A single leucine on one of the target's helices offers an oily foothold on a surface crowded with lysines and arginines. The target is an LTXXQ motif family protein from an unclassified Flavobacterium, possibly just one domain of it, and we start with a 66-residue minibinder.

Target sequence: MKNTHTLFLSIIALMFSAVTTAQEKKQLNDQQKTALVEQLKTDREKLALTEEQKGPFAEITKKYAEKMKEVNANTELSKLEKLKELKKLRMAKDEEIKVILTEDQFKIYEQIREDRKEKLRERRK

Starting binder: EEEEEEEELERLLQIVIDIYNGDPEAFGVSDDGDNEEVIDEDTDELVDMLFDRIMILLEILERREQ

This is the structural model for those sequences.
């Protein structure tokens, strides 16, 4: 009885610790996803796109996201070649976006990208 | 249909979070500490692509939920 009781309590304690740790990791992960989504929506709102700009902006973004997806999926490209192609696509996208946005809006668009880069660098410390 | 887009959204969000949490294997480069700045510069274009894809999915899902 005493040996069985001690083993039972040990098994319960192990199960309790594992569940608690997994639950905490999942909650943090969900919070990070929510914060990322809210950041992206806030960044879109900063652009203050007019109704006339929303369609063309979405079409250009969709076009280049599809092209970048195709580059990323291309197994014939090395990692370095993929990054070079993605850079070319981003530059081409920025040229098309520049035509649609005002100069002030394009500055905000560029600032959003620079803020993301700064955030990544801080997280890597 | 809708499940596929939500699953893709969750997958892309997780990739970005893994990059933010500094998973060295996600970058495929030796992580001796001296190379962290190079790794960060190489990931900027990948993260920009991921953010664009995430925003497209969010707009699709938001339009359907109005």
């Amino acid at each position: 009885m005493k040996n069985t009781h001690t083993l039972f309590l040990s098994i319960i304690a192990l199960m309790f610790s594992a569940v608690t740790t997994a639950q905490e990791k999942k909650q943090l992960n969900d919070q990070q996803k929510t914060a990322l989504v809210e950041q992206l929506k806030t960044d879109r709102e900063k652009l203050a796109l007019t109704e006339e700009q929303k369609g063309p902006f979405a079409e250009i973004t969709k076009k280049y996201a599809e092209k970048m997806k195709e580059v990323n999926a291309n197994t014939e490209l090395s990692k370095l070649e993929k990054l070079k192609e993605l850079k070319k696509l981003r530059m081409a996208k920025d040229e098309e976006i520049k035509v649609i946005l005002t100069e002030d809006q394009f500055k905000i668009y560029e600032q959003i990208r620079e803020d993301r880069k700064e955030k990544l660098r801080e997280r890597r410390k | 249909e809708e499940e596929e887009e939500e699953e893709e959204l969750e997958r892309l969000l997780q990739i970005v979070i893994d990059i933010y949490n500094g998973d060295p294997e996600a970058f495929g480069v030796s992580d001796d500490g001296d190379n962290e700045e190079v790794i960060d510069e190489d990931t900027d274009e990948l993260v920009d692509m991921l953010f664009d894809r995430i925003m497209i999915l969010l707009e699709i899902l938001e339009r359907r939920e109005q």

That leucine is target L40, and the binder's second helix lies against it. Every structure and binding outcome here is computed rather than measured. Mutations are always in the binder, and each step is compared with the current lead, initially the starting design.

Problem: Is a variant with D40→M and D48→E predicted to outperform the starting design?

Solution: Yes, and it becomes the current lead. M40 still rests against target R124, though aspartate's salt bridge is gone. The longer E48 adds a salt bridge to its contact with target R113. Since the mutations arrive together, neither can claim the credit.

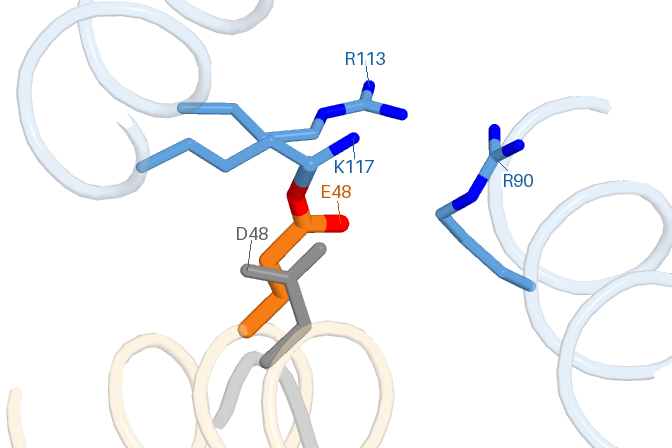
D48→E beside target R90, R113 and K117, with the old side chain gray, the new one orange and target residues blue. In every panel, a dashed line is a polar contact in that particular model; only those that persist from model to model count as bonds in the text.

Problem: If I introduce S30→R and E48→T, does predicted binding go down?

Solution: Yes, it drops. Loop residue 30, previously without a steady contact, only grazes target K79 as arginine. T48 still touches target R113 but cannot form a salt bridge, and the pose shifts. Either mutation could be responsible.

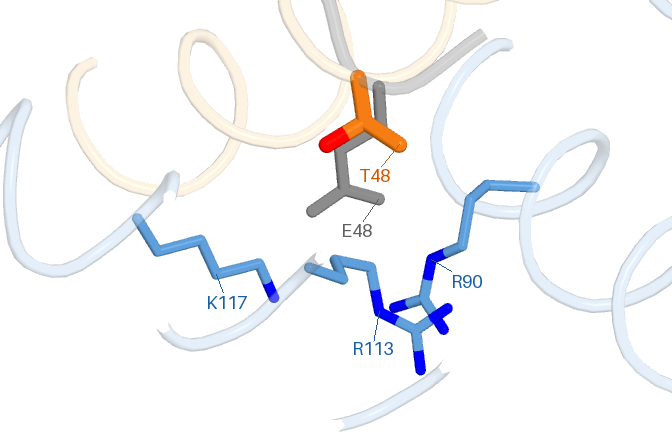
E48→T with target R90, R113 and K117.

Problem: Does D44→F improve predicted binding?

Solution: No, it makes it far worse. In the lead, D44 forms salt bridges with target R121 and R124; with phenylalanine, no reliable placement emerges. A bulky, uncharged ring probably suits these arginines poorly.

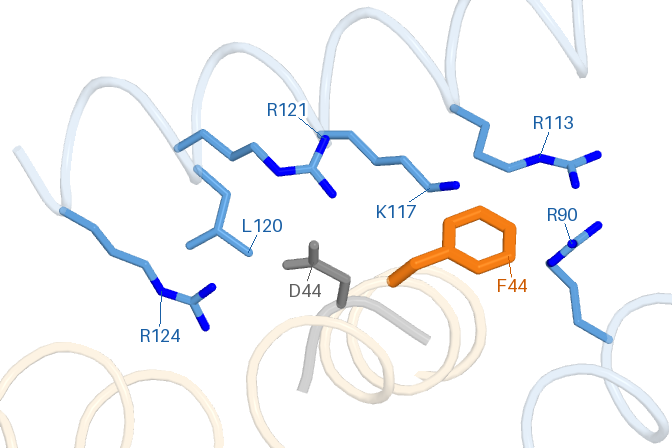
D44→F laid onto the earlier pose, with target R90, R113, K117, L120, R121 and R124.

Problem: Is D42→Y with I56→L expected to enhance affinity, reduce it or leave it alone?

Solution: It is predicted to be neutral, so the lead stays. The binder sits differently, however. D42 hydrogen-bonds to the backbone of target L83, whereas Y42 lies against target L40, K41 and R44. Residue 56 leaves target F57 and A58 and just brushes L120. That rearrangement obscures each mutation's own effect.

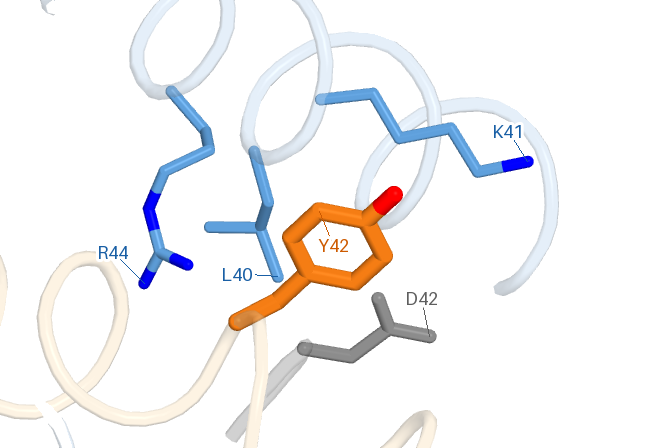
D42→Y with target L40, K41 and R44, the old binder laid onto the new pose.

Problem: Does the L13→T variant outperform the current lead in modelled binding?

Solution: No, it underperforms. On the first helix, L13 covers target L36 and V37, while T13 reaches only L36. The shorter, more polar side chain plausibly covers this hydrophobic patch less well.

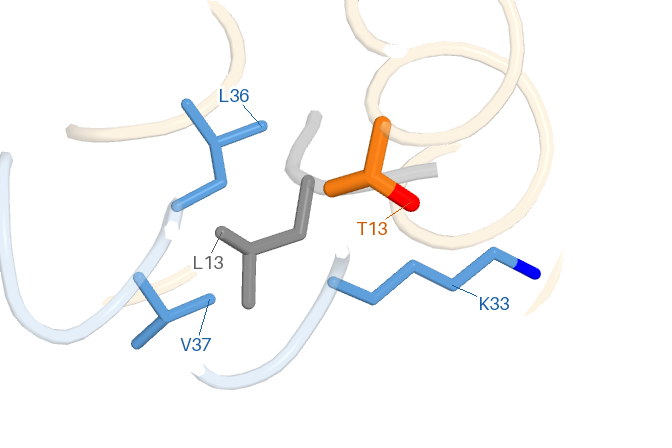
L13→T with target K33, L36 and V37.

Problem: Suppose I introduce E48→Q and F51→I. Does computed binding fall?

Solution: No, it holds steady, and we keep the lead. Q48 stays against target R113, exchanging that salt bridge for a hydrogen bond to R116. I51 keeps phenylalanine's contacts with target L40 and R116 but loses L36. A neutral pair can mean two harmless changes or two that cancel.

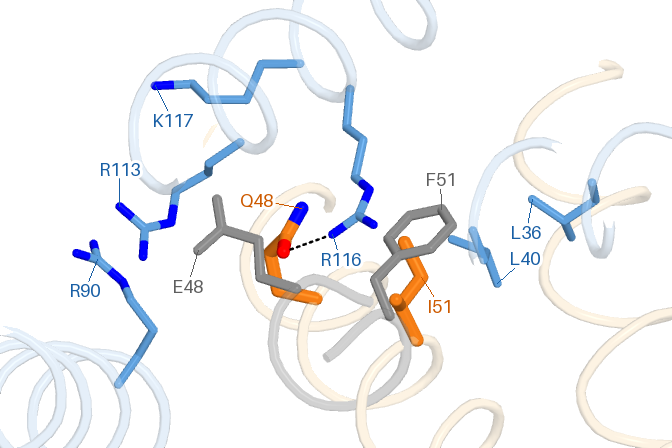
E48→Q and F51→I with target L36, L40, R90, R113, R116 and K117.

Problem: Is R53→K predicted to improve binding?

Solution: No, it makes it worse. R53 lies against target T61 and K62, despite sharing the latter's positive charge, and the lysine variant has no dependable pose. Both side chains are positive, so arginine's broad, flat tip may matter, but the contacts do not settle it.

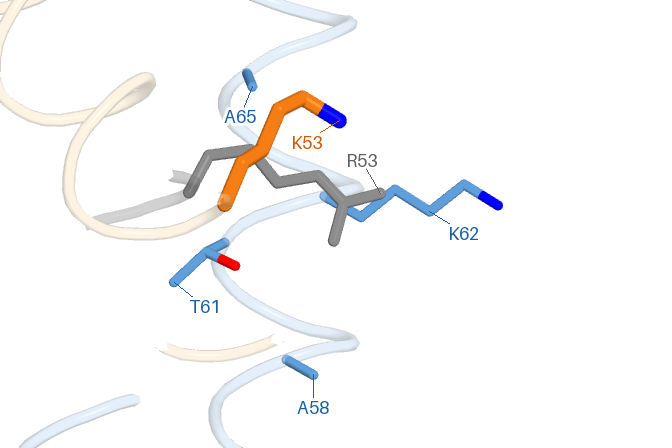
R53→K laid onto the earlier pose, with target A58, T61, K62 and A65.

Problem: How would you classify the predicted effect of I54→F on affinity?

Solution: Strongly affinity-reducing. I54 sits against target L40, and with phenylalanine the binder cannot be placed with confidence. Both residues are hydrophobic, which suggests that the ring is too large or awkwardly shaped for this spot.

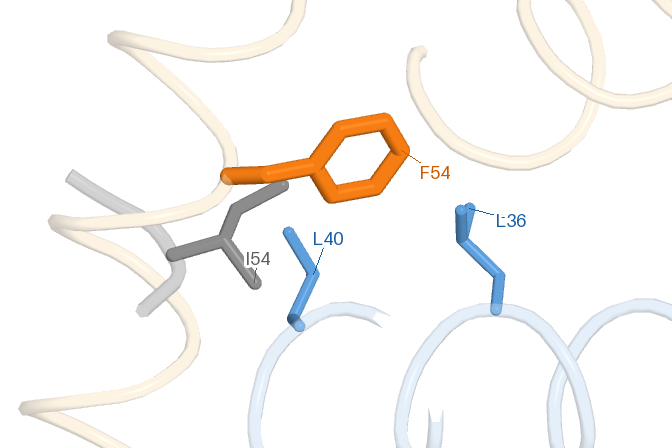
I54→F with target L36 and L40.

Problem: Is the E45→I variant expected to bind better than the current lead?

Solution: No, they perform alike, and the lead is unchanged. E45 lies along target L86, K87 and R90, forming a salt bridge with R90. I45 instead meets target L40 and D43 in a different pose, so the tie does not show that the bridge is dispensable in the original arrangement.

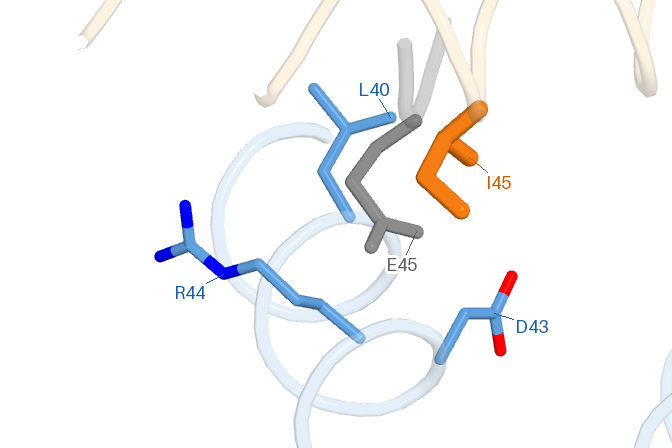
E45→I with target L40, D43 and R44, the old binder laid onto the new pose.

Problem: If I make D44→Q, does predicted binding weaken?

Solution: Yes, it drops. The salt bridges to target R121 and R124 disappear, and Q44 ends up against target F57, A58 and T61 in another pose. Polar and aromatic replacements have both lost ground, suggesting that the negative charge is what counts.

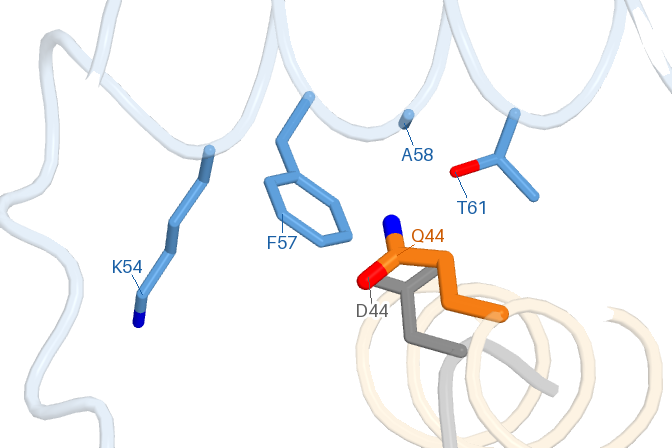
D44→Q with target K54, F57, A58 and T61, the old binder laid onto the new pose.

Problem: Does M40→A improve modelled binding?

Solution: No, it makes it worse. Methionine lies along target R124, which alanine hardly reaches, and binder E45 also loses its packing against target L86 and R90. An arginine's stem offers nonpolar surface, and a long side chain probably makes better use of it.

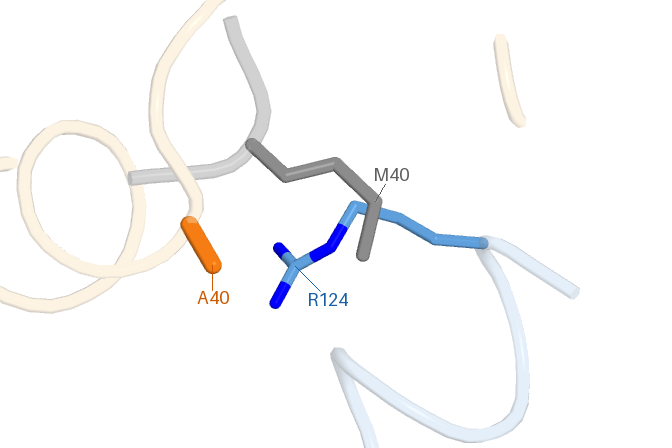
M40→A with target R124, the old binder laid onto the new pose.

Problem: Is F51→I on its own predicted to be affinity-enhancing, affinity-reducing or affinity-neutral?

Solution: Affinity-enhancing, and this variant becomes the current lead. Residue 51 again lets go of target L36 while keeping L40 and R116. The pose shifts, bringing binder I56 onto target T61, while binder E62 loses its salt bridge to target R44. The smaller side chain may let the helix settle better. The earlier tie now suggests that E48→Q cancelled this gain.

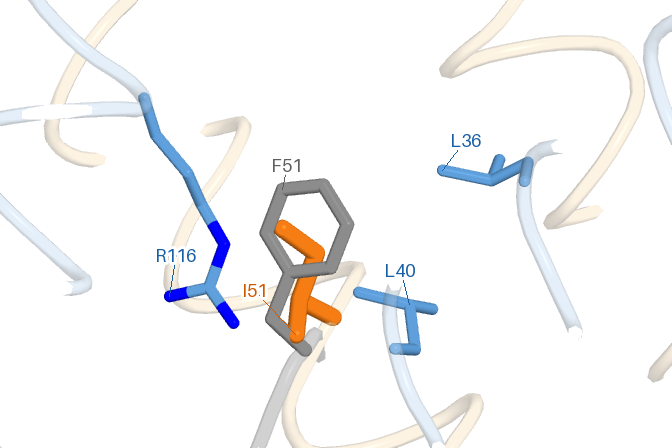
F51→I with target L36, L40 and R116.

Problem: Does a variant with V16→I and E48→D outperform the current lead in predicted binding?

Solution: No, it underperforms badly. Residue 16 touches target L36 either way. In this lead, E48 reaches target R113 and R116 and forms a salt bridge with R116; the shorter D48 contacts and pairs with R113 alone. Lost reach is a plausible cause, but crowding by I16 cannot be excluded.

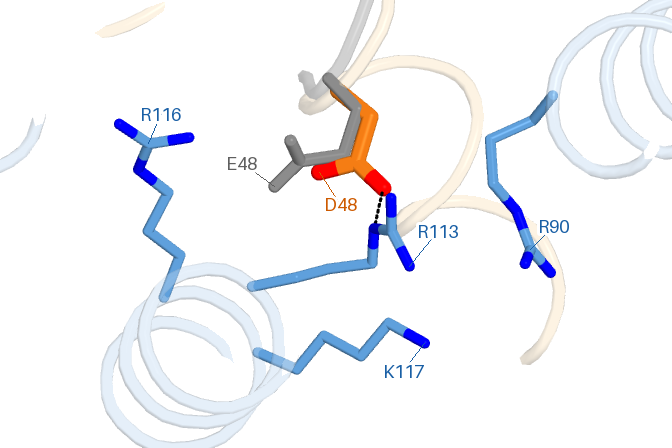
E48→D with target R90, R113, R116 and K117.

Problem: If I introduce D42→N and E48→K, does computed binding go down?

Solution: Yes, it drops sharply. D42 rests on target L83 and E48 pairs with target R116, but the variant has no trustworthy pose. Lysine would face positive target side chains, making repulsion a likely contributor, although the two mutations are not separated.

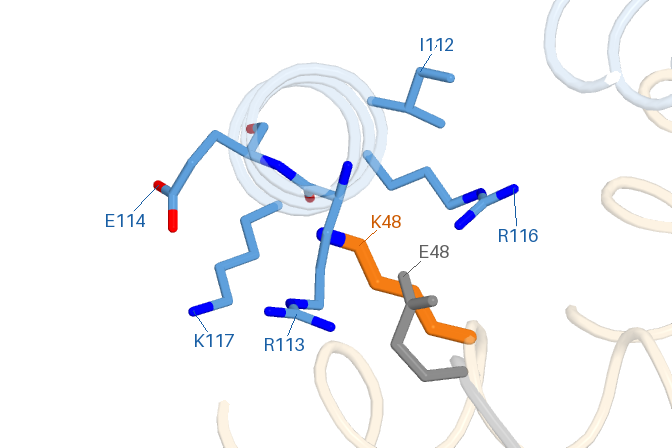
E48→K laid onto the earlier pose, with target I112, R113, E114, R116 and K117.

Problem: Does M55→I improve predicted binding?

Solution: No, it makes it worse. M55 stretches across target L40 and R44, whereas I55 only skims L40. Isoleucine is hydrophobic too, but being shorter and branched, it apparently lacks the reach.

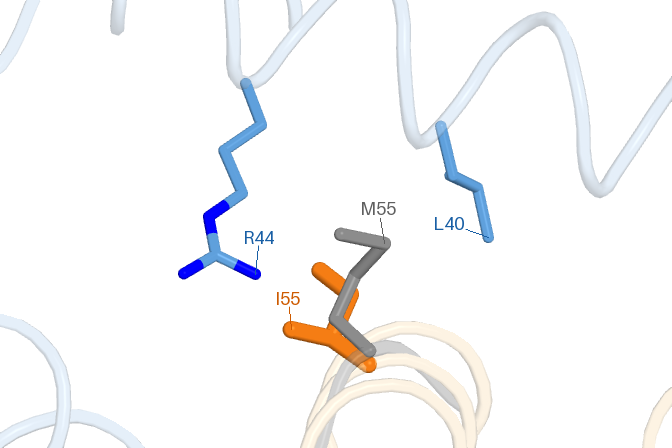
M55→I with target L40 and R44.

Problem: Where does D42→F belong in the predictions: enhancing, reducing or neutral?

Solution: It is predicted to enhance affinity and becomes the current lead. Aspartate touches target L83; phenylalanine lies against target K79, K82 and L86, where the leucine and lysine stems probably suit a nonpolar ring. Nearby, binder D34, V38 and E41 gain contacts with target K79, L80 and L83, respectively. Tyrosine gave no such gain, but it came with another mutation and in a different pose.

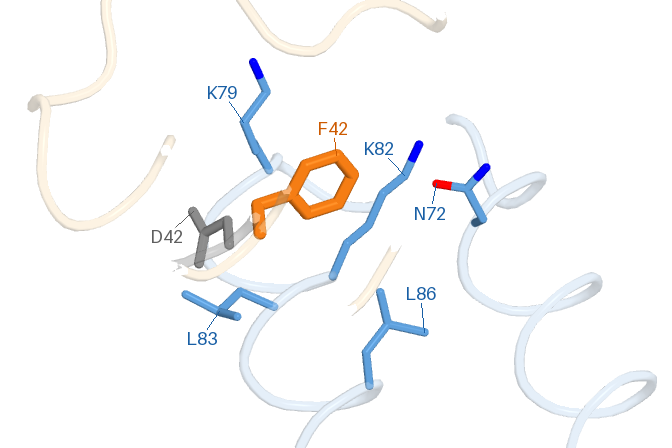
D42→F with target N72, K79, K82, L83 and L86.

Problem: Is a variant with L13→T and L58→V predicted to outperform the current lead?

Solution: No, they perform alike, and the lead stands. T13 keeps target L36 but loses K33 and V37. Residue 58 goes from resting on target V37 to glancing contact with V37 and K41, while binder I54 gains contact with target L40. L13→T alone hurt an earlier lead, and the contacts do not reveal whether L58→V or the intervening mutations offset that cost.

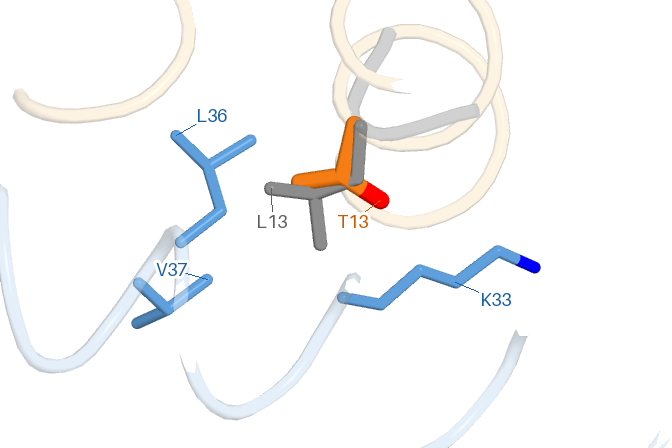
L13→T with target K33, L36 and V37.

The best design overall carries D40→M, D42→F, D48→E and F51→I. It is predicted to bind far better than the start, with a confidently modelled interface.

Final binder: EEEEEEEELERLLQIVIDIYNGDPEAFGVSDDGDNEEVIMEFTDELVEMLIDRIMILLEILERREQ

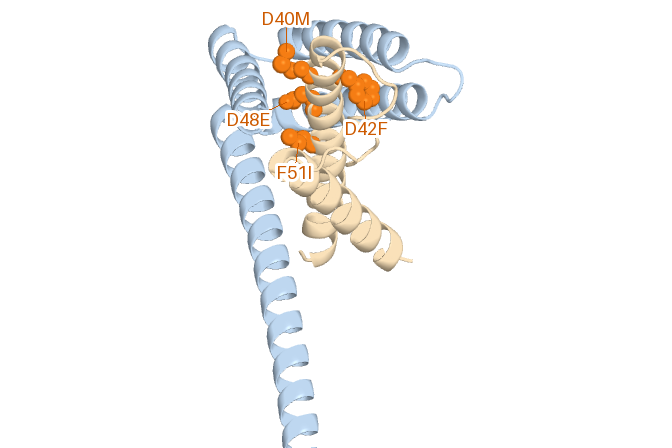
The final complex, with the target pale blue, the binder pale orange and side chains that differ from the start as orange spheres.

So what does this target want? The predictions favor well-fitted hydrophobic side chains around target L36, V37 and L40: isoleucine at binder positions 51 and 54, methionine at 55 and, less decisively, leucine at 13. They also favor nonpolar contact along basic side chains, with binder F42 against target K79, K82 and L86, and binder M40 by target R121 and R124.

Among the charged positions, they favor aspartate at binder 44, paired with target R121, glutamate at 48, paired with target R116, and arginine over lysine at 53. They argue against removing the charge at 44, placing phenylalanine at 54 or shortening 40 and 55. Shortening, neutralising or reversing the charge of E48 also looks unfavorable, though that evidence comes from paired mutations.